# Nanobody mutations against a PadR family regulator

The target is a PadR family transcriptional regulator from Actinomycetota: MVTPQMLKGVLPIVVLWSLADEDAYGYAILRKLRDAGFGGVGDASVYGTLQRHHDAGFVTSYLGDGGQGPARRYYTLTPSGRLALEHARHDWHALVRAVSAVVPAAEGQIA

The starting nanobody, numbered sequentially rather than by an antibody scheme: QVQLAESGGGLVQAGGSLRLSCAASGRPDSISIMGWFRQAPGKERDFVAGIYLPSGTTYYADSVKGRFTITRDNYKNTLYLQMDSLKPEDTAVYYCKGTSTNLFSGKYESVWGQGTLVTVSS

Predicted complex (target, then binder):
Amino acid sequence: MVTPQMLKGVLPIVVLWSLADEDAYGYAILRKLRDAGFGGVGDASVYGTLQRHHDAGFVTSYLGDGGQGPARRYYTLTPSGRLALEHARHDWHALVRAVSAVVPAAEGQIA
Amino acid sequence: QVQLAESGGGLVQAGGSLRLSCAASGRPDSISIMGWFRQAPGKERDFVAGIYLPSGTTYYADSVKGRFTITRDNYKNTLYLQMDSLKPEDTAVYYCKGTSTNLFSGKYESVWGQGTLVTVSS
Repeated sequence: MVTPQMLKGVLPIVVLWSLADEDAYGYAILRKLRDAGFGGVGDASVYGTLQRHHDAGFVTSYLGDGGQGPARRYYTLTPSGRLALEHARHDWHALVRAVSAVVPAAEGQIA
Repeated sequence: QVQLAESGGGLVQAGGSLRLSCAASGRPDSISIMGWFRQAPGKERDFVAGIYLPSGTTYYADSVKGRFTITRDNYKNTLYLQMDSLKPEDTAVYYCKGTSTNLFSGKYESVWGQGTLVTVSS
């Protein structure tokens, strides 16, 4: 399970990418992240991250049709936000590459 | 530290063309996302076109698709906006924006140019 300390560094990336295919309301984003293995993620963390993306111009929101219930606040990527998806993907893979250069795959070491 | 300077604005007849330039100076290598925005009188600043510099991926506002082209000269750290088939509704002050961010820290820094006026007469 991803710990809160591990999550802190990647939450901006995974929240942004959770909106890549379709708009979503905050609880849907939270559920999507938990289903992916971020079981330690909480409401405050997701909404705080959405606010920071909004302030950066990557995300905006609107009130959507709630059907029989109250309207829900949907979040959507701005065009700048879609460019930030590419930045986030690039940074993630750069980090993975750097870590893998230092922390090799678990294999039978020849003593 | 990064400074952006737009140029190329002016008065043009409907159907005409202009090319805007945005020269980046200071520490431009920290900028990974660049774009053009515009603000018409009495309106909010709207997105026009943007590019993710490492991959060259571009996005355009629907109102300018097929008419405007964003490109970048990597050697000169200059962003261009080729504007063709201009319409009176394209009249606005056009701003260049550069974004530097560390997504792992959640810190986002943006820089704007001073703007360049484009007037399209009917």

All structures and binding changes here are computed predictions, not laboratory measurements.

## Step 1

With the starting design as the parent, p.Ser32Thr + p.Gly106Leu keeps predicted affinity near baseline. In CDR1, Thr32 retains serine's hydrogen bond to target His87 and adds packing. In CDR3, Leu106 rests against target Pro12 and Arg52, which glycine only grazes. The extra contact brings no evident gain, so the parent stays.

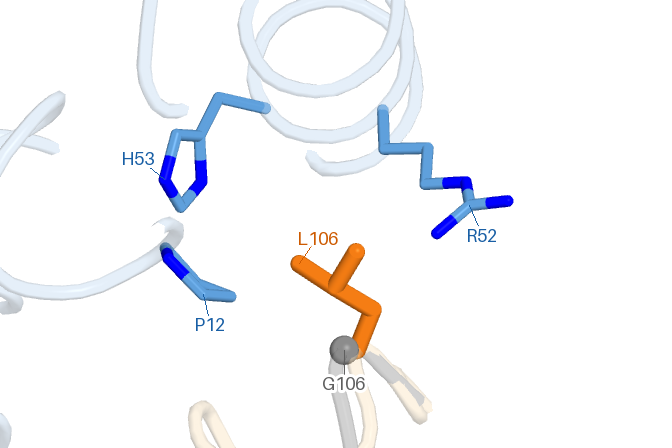
p.Gly106Leu near target Pro12, Arg52 and His53, with the old side chain gray, the new one orange and target residues blue. In every panel, a dashed line is a polar contact in that particular model; the text follows the consensus of the predictions, so the two can differ.

## Step 2

Placing p.Ile33Pro + p.Tyr52Asn in the nanobody gives a predicted binder far poorer than the parent. Originally, CDR1 Ile33 lies against target Leu83 and Ala84, and CDR2 Tyr52 against target Glu86 and His87. The variant cannot be placed reliably. Proline may distort its loop and asparagine offers less surface, but their effects are not separable here.

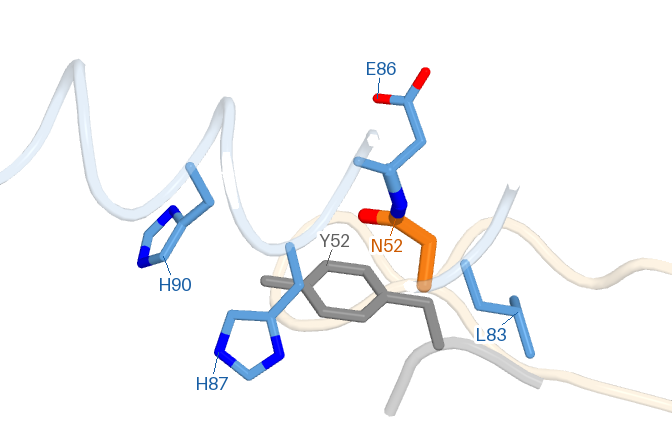
p.Tyr52Asn with target Leu83, Glu86, His87 and His90.

## Step 3

With p.Leu103Ile + p.Tyr108Leu, both in CDR3, modelled affinity falls. The parent's Leu103 meets target Ile13, His87 and Ala88, while Tyr108 covers target His53, Ala56 and Phe58 and hydrogen-bonds to His53. No dependable pose emerges for the variant. Both replacements are hydrophobic, which suggests that shape also matters.

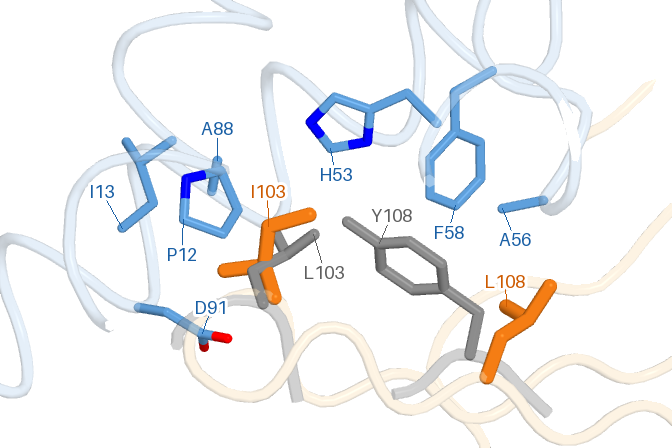
p.Leu103Ile + p.Tyr108Leu near target Ile13, His53, Phe58 and Ala88.

## Step 4

Predicted binding by the p.Ile51Val variant resembles that of the parent. Either side chain at this CDR2 position only brushes target Leu83, so losing one carbon probably costs little. Neighbouring Tyr52 gains a hydrogen bond to target His90, but the mutation is not kept.

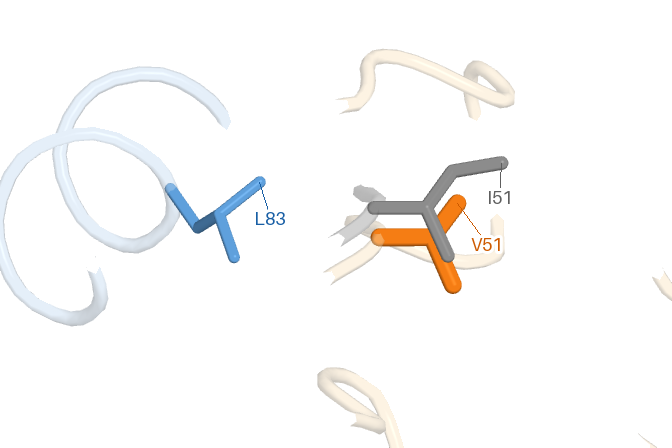
p.Ile51Val beside target Leu83.

## Step 5

Against the parent, p.Asp29Tyr leaves computed affinity essentially unchanged. Neither residue at this CDR1 position holds a lasting contact with the target, so the ring appears to have nothing to cover. The bond from binder Tyr52 to target His90 reappears, again without evident benefit.

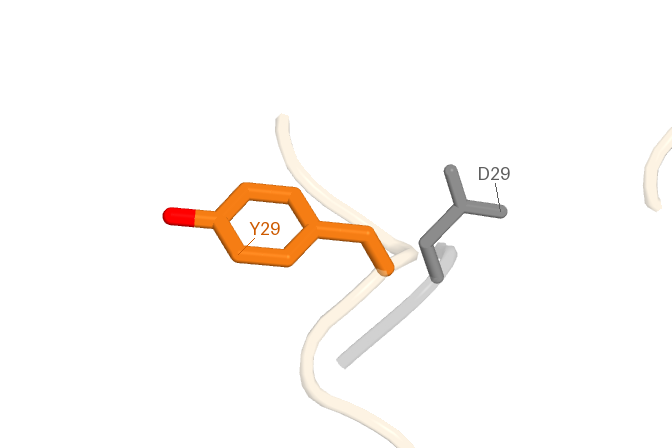
p.Asp29Tyr, with no target residue close enough to draw.

## Step 6

The nanobody carrying p.Thr57Ile + p.Phe104Asp is predicted to be a much poorer binder. In the parent, CDR2 Thr57 touches target Glu86, and CDR3 Phe104 sits against target Ile13, Asp91 and Leu95. The variant's pose is uncertain. A carboxylate among hydrophobic residues and beside another aspartate is a plausible cause, though Ile57 may contribute.

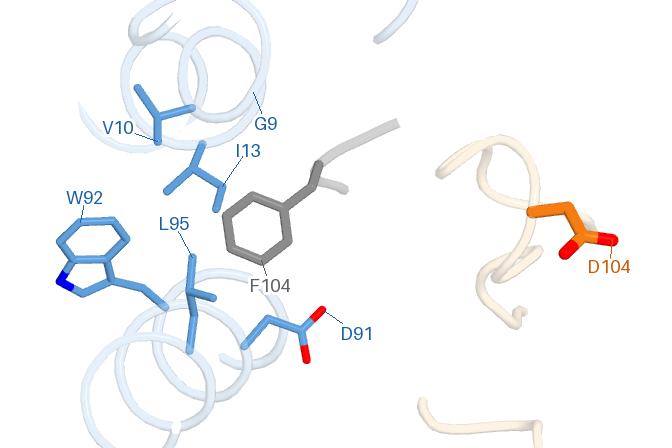
p.Phe104Asp, laid onto the parent's pose, near target Ile13, Asp91, Trp92 and Leu95.

## Step 7

With p.Tyr108Phe, expected affinity stays about where it is. Phenylalanine loses the hydrogen bond to target His53 but still covers His53, Ala56 and Phe58. The ring therefore seems to matter more than the hydroxyl. The parent keeps Tyr108.

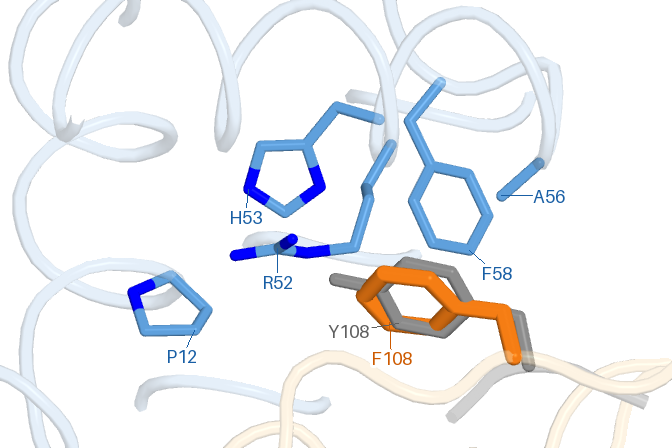
p.Tyr108Phe against target His53, Ala56 and Phe58.

## Step 8

Modelled binding by the p.Ser55Ala + p.Tyr108Lys variant trails the parent's by a wide margin. CDR2 Ser55 has no persistent target contact, whereas Tyr108 has a whole patch, and the variant finds no trustworthy pose. Suspicion falls on the flexible, charged lysine replacing a flat ring, although it is not tested alone.

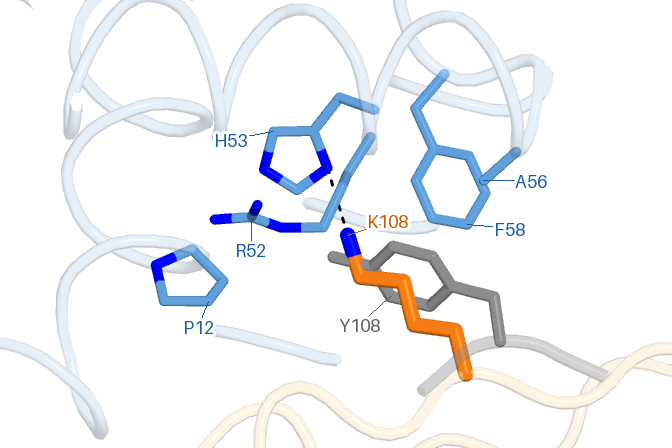
p.Tyr108Lys near target Arg52, His53, Ala56 and Phe58.

## Step 9

Relative to the parent, p.Leu103Thr + p.Tyr108Leu lowers predicted affinity. Threonine offers less hydrophobic surface toward target Ile13, His87 and Ala88, and leucine removes the ring beside target His53. The new contacts cannot be assigned reliably. Because step 3 shares Leu108, that mutation could underlie both declines.

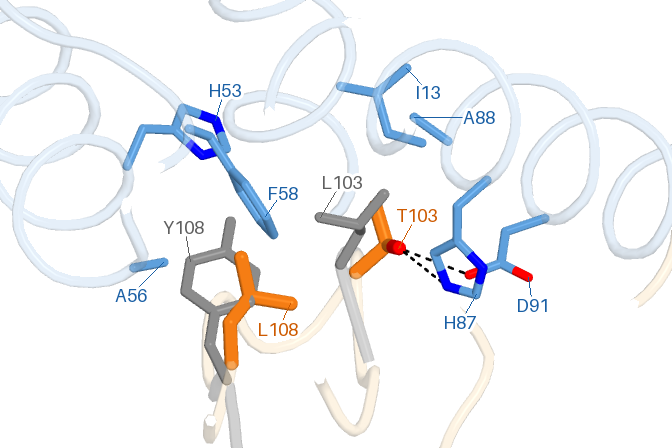
p.Leu103Thr + p.Tyr108Leu near target Ile13, His53, Phe58 and His87.

## Step 10

Introducing p.Thr99Tyr + p.Thr101Val into CDR3 gives a predicted binder better than the parent. Thr99 hardly reaches target Phe58, whereas Tyr99 packs against it and target Ser80, hydrogen-bonding to the serine. Val101 trades a hydroxyl for a methyl, keeps its contact with target His87 and also reaches Phe58. Fuller burial of that phenylalanine may explain the gain, with the credit belonging to the pair. This variant becomes the parent.

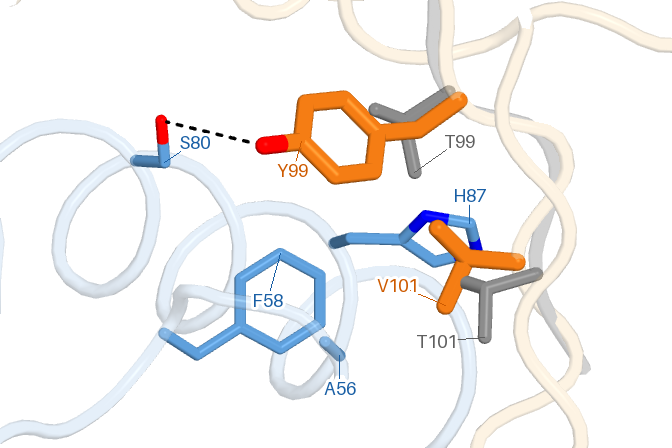
p.Thr99Tyr + p.Thr101Val with target Phe58, Ser80 and His87.

## Step 11

With p.Leu103Phe, computed affinity rises. In the current parent, Leu103 contacts target His87 and Ala88. Phenylalanine keeps both and extends to target Pro12, Ile13, His53 and Phe58. The larger ring appears to fill this partly hydrophobic, partly aromatic hollow better, outweighing a lost hydrogen bond between binder Ser32 and target His87. Phe103 joins Tyr99 and Val101 in the new parent.

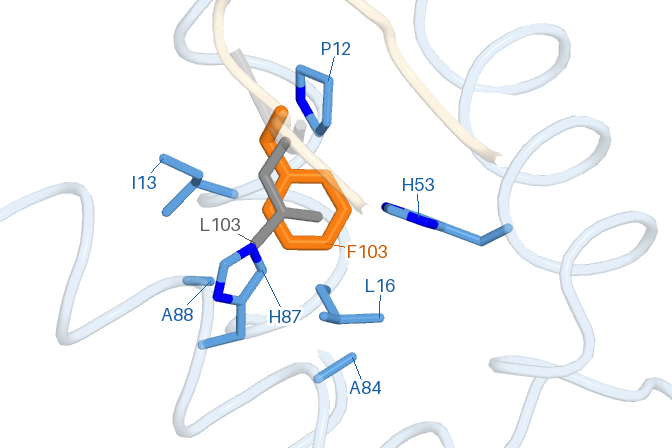
p.Leu103Phe among target Pro12, Ile13, His53, His87 and Ala88.

## Step 12

Expected binding by the p.Pro54Ala variant is close to the parent's. CDR2 Pro54 has no stable target contact, and alanine just skims target His90. Elsewhere, gains and losses may cancel: for example, binder Ser32 regains its hydrogen bond to target His87 while the Val101 backbone loses one. Proline stays.

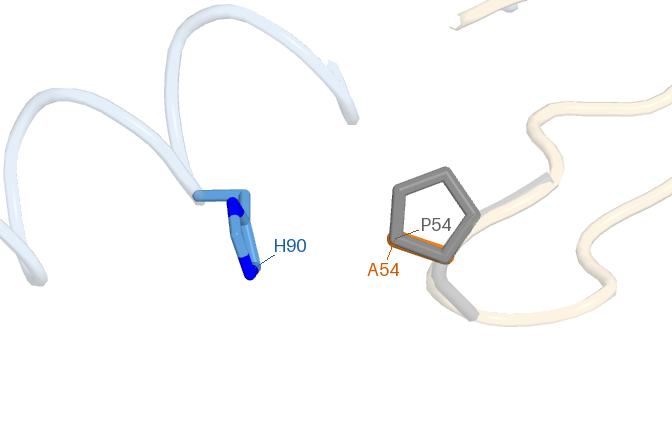
p.Pro54Ala beside target His90.

## Step 13

Taking the parent as baseline, p.Gly50Ile + p.Ile51Tyr reduces modelled affinity. Both CDR2 residues originally graze target Leu83. Ile50 now packs against target Pro79 and Leu83, while Tyr51 remains marginal. Other CDR2 residues gain contacts, and binder Ile33 loses target Ala84. The added bulk might strain the fit, but the contacts do not explain the decline.

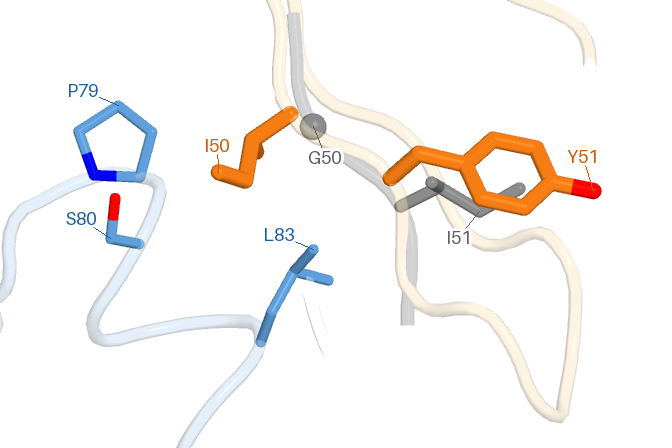
p.Gly50Ile + p.Ile51Tyr near target Pro79, Ser80 and Leu83.

## Step 14

With p.Tyr59Trp + p.Tyr108Asp in place, the nanobody is predicted to be a poorer binder. In CDR2, Trp59 adds target Pro79 and Leu83 to tyrosine's contact with Arg82. Asp108 forms a salt bridge with target Arg52 and still touches Ala56, but gives up His53 and Phe58. The charge pair may not repay the lost ring, though tryptophan's share is unknown.

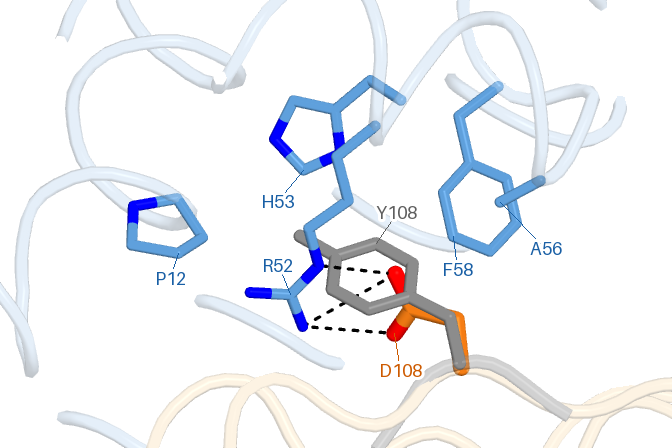
p.Tyr108Asp near target Arg52, His53, Ala56 and Phe58.

## Step 15

With p.Ile51Arg + p.Tyr52Asn, predicted affinity drops. Arg51, like isoleucine, scarcely meets target Leu83. The parent's Tyr52 spans target Glu86, His87 and His90 and hydrogen-bonds to His87. Asn52 retains Glu86 and bonds to the target's Leu83 backbone, but leaves both histidines, which is the likelier cost.

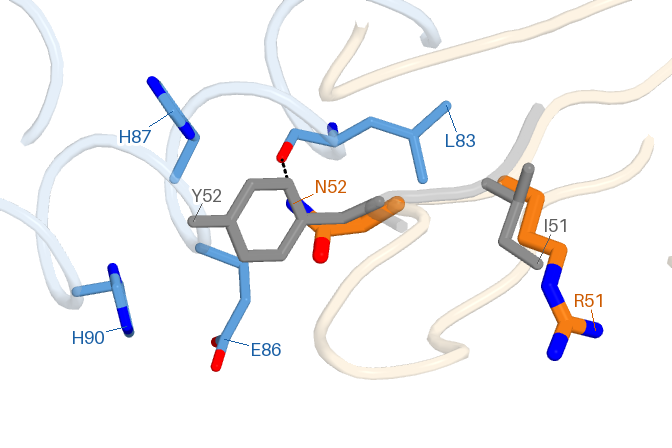
p.Ile51Arg + p.Tyr52Asn with target Leu83, Glu86, His87 and His90.

## Step 16

Computed binding by the p.Tyr52Ser + p.Tyr108Ser variant falls far behind the parent's. Ser52 makes only glancing contact with target Leu83, Glu86 and His87, and Ser108 with target Ala56. Both tyrosines' packing and hydrogen bonds disappear, despite some new packing elsewhere. Serine keeps a hydroxyl but seems too short to replace the rings.

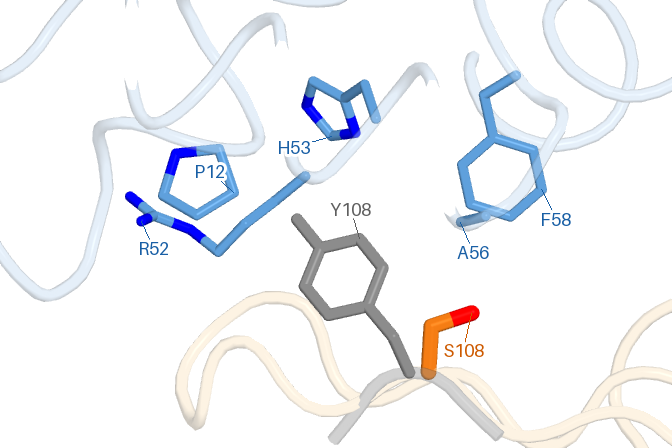
p.Tyr108Ser near target Arg52, His53, Ala56 and Phe58.

## Step 17

Compared with the parent, p.Ser32Gly holds predicted affinity at about baseline. Ser32 now only brushes target His87, and glycine drops that contact while binder Ile33 picks it up. This side chain seems dispensable, but removing it offers no advantage, so it stays.

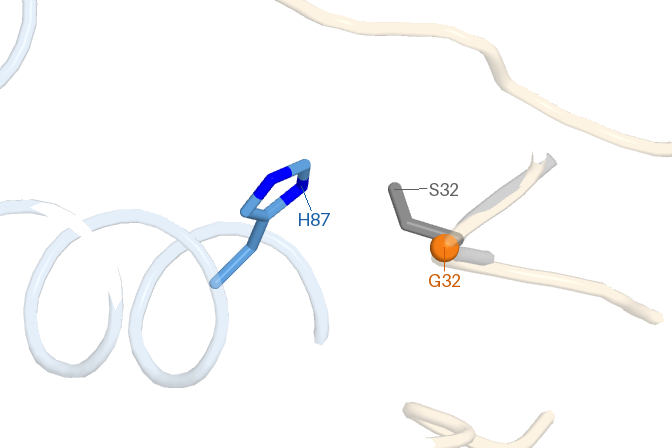
p.Ser32Gly beside target His87.

## Step 18

A binder with p.Thr57Ser is predicted to be on par with the parent. Threonine packs against target Glu86, whereas serine hydrogen-bonds to it. Either small hydroxyl-bearing residue appears to suit this acidic neighbour, and Thr57 is retained.

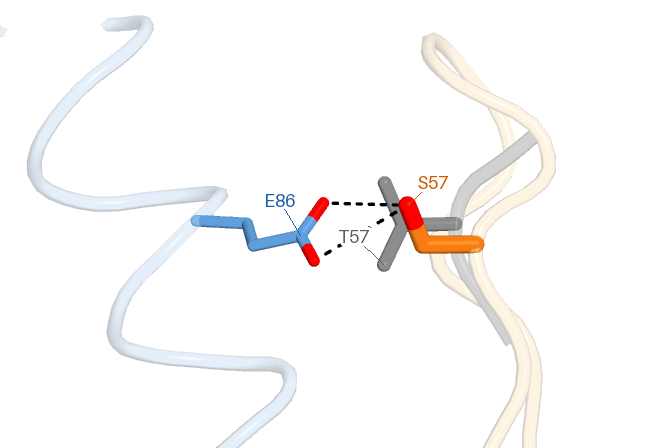
p.Thr57Ser beside target Glu86.

## Step 19

With p.Tyr52Asn alone, modelled affinity declines. Asn52 still meets target Glu86 but loses the packing against His87 and His90 and the hydrogen bond to His87. New contacts from binder Ser32 and Tyr59 apparently do not compensate. This isolates a cost that probably contributes to steps 2 and 15, and the parent keeps its tyrosine.

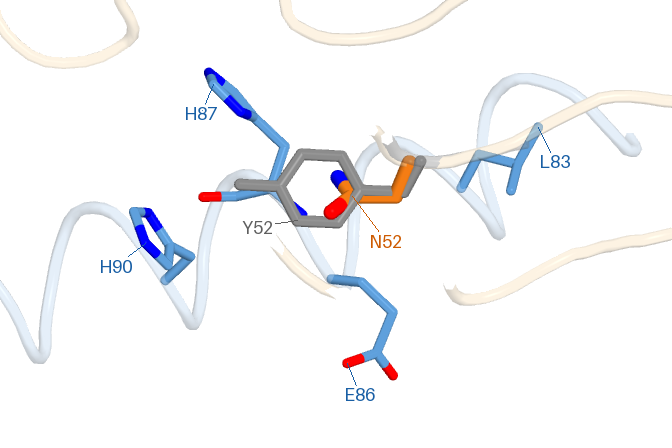
p.Tyr52Asn with target Leu83, Glu86, His87 and His90.

## The resulting design

The best design overall is the parent from step 11, carrying p.Thr99Tyr + p.Thr101Val + p.Leu103Phe. It is predicted to bind far better than the starting nanobody, with moderate confidence in the modelled interface.

Its sequence: QVQLAESGGGLVQAGGSLRLSCAASGRPDSISIMGWFRQAPGKERDFVAGIYLPSGTTYYADSVKGRFTITRDNYKNTLYLQMDSLKPEDTAVYYCKGYSVNFFSGKYESVWGQGTLVTVSS

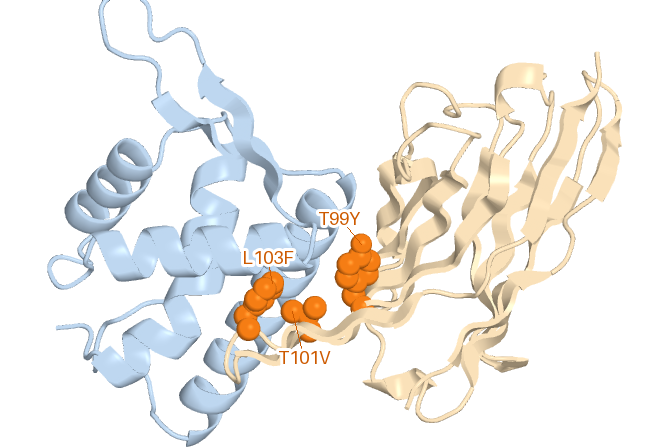
The final complex, with the target pale blue, the binder pale orange and the side chains that differ from the start as orange spheres.

## What this target wants

The predictions favor aromatic and hydrophobic CDR3 side chains on a largely helical target surface. Binder Phe103 has direct support, reaching from target Pro12 and Ile13 to His87 and Ala88. Tyr99 and Val101 are favored as a pair around target Phe58. Binder Phe104 covers target Ile13, Trp92 and Leu95, and position 108 accepts tyrosine or phenylalanine over target His53, Ala56 and Phe58.

In CDR2, the predictions favor Tyr52 across target Glu86, His87 and His90, and accept threonine or serine at 57. Binder Ile33, framework Phe47 and Tyr59 complete the interface along target Pro79 to Ala84, though none is tested alone. The single mutations at binder positions 29, 32, 51 and 54 change little.

The clearest thing to avoid is shrinking Tyr52 to asparagine. Paired mutations also argue, less directly, against non-aromatic residues at 108, aspartate at 104 and added bulk at 50 and 51. Here, a new hydrogen bond or salt bridge does not appear to make up for a well-seated ring.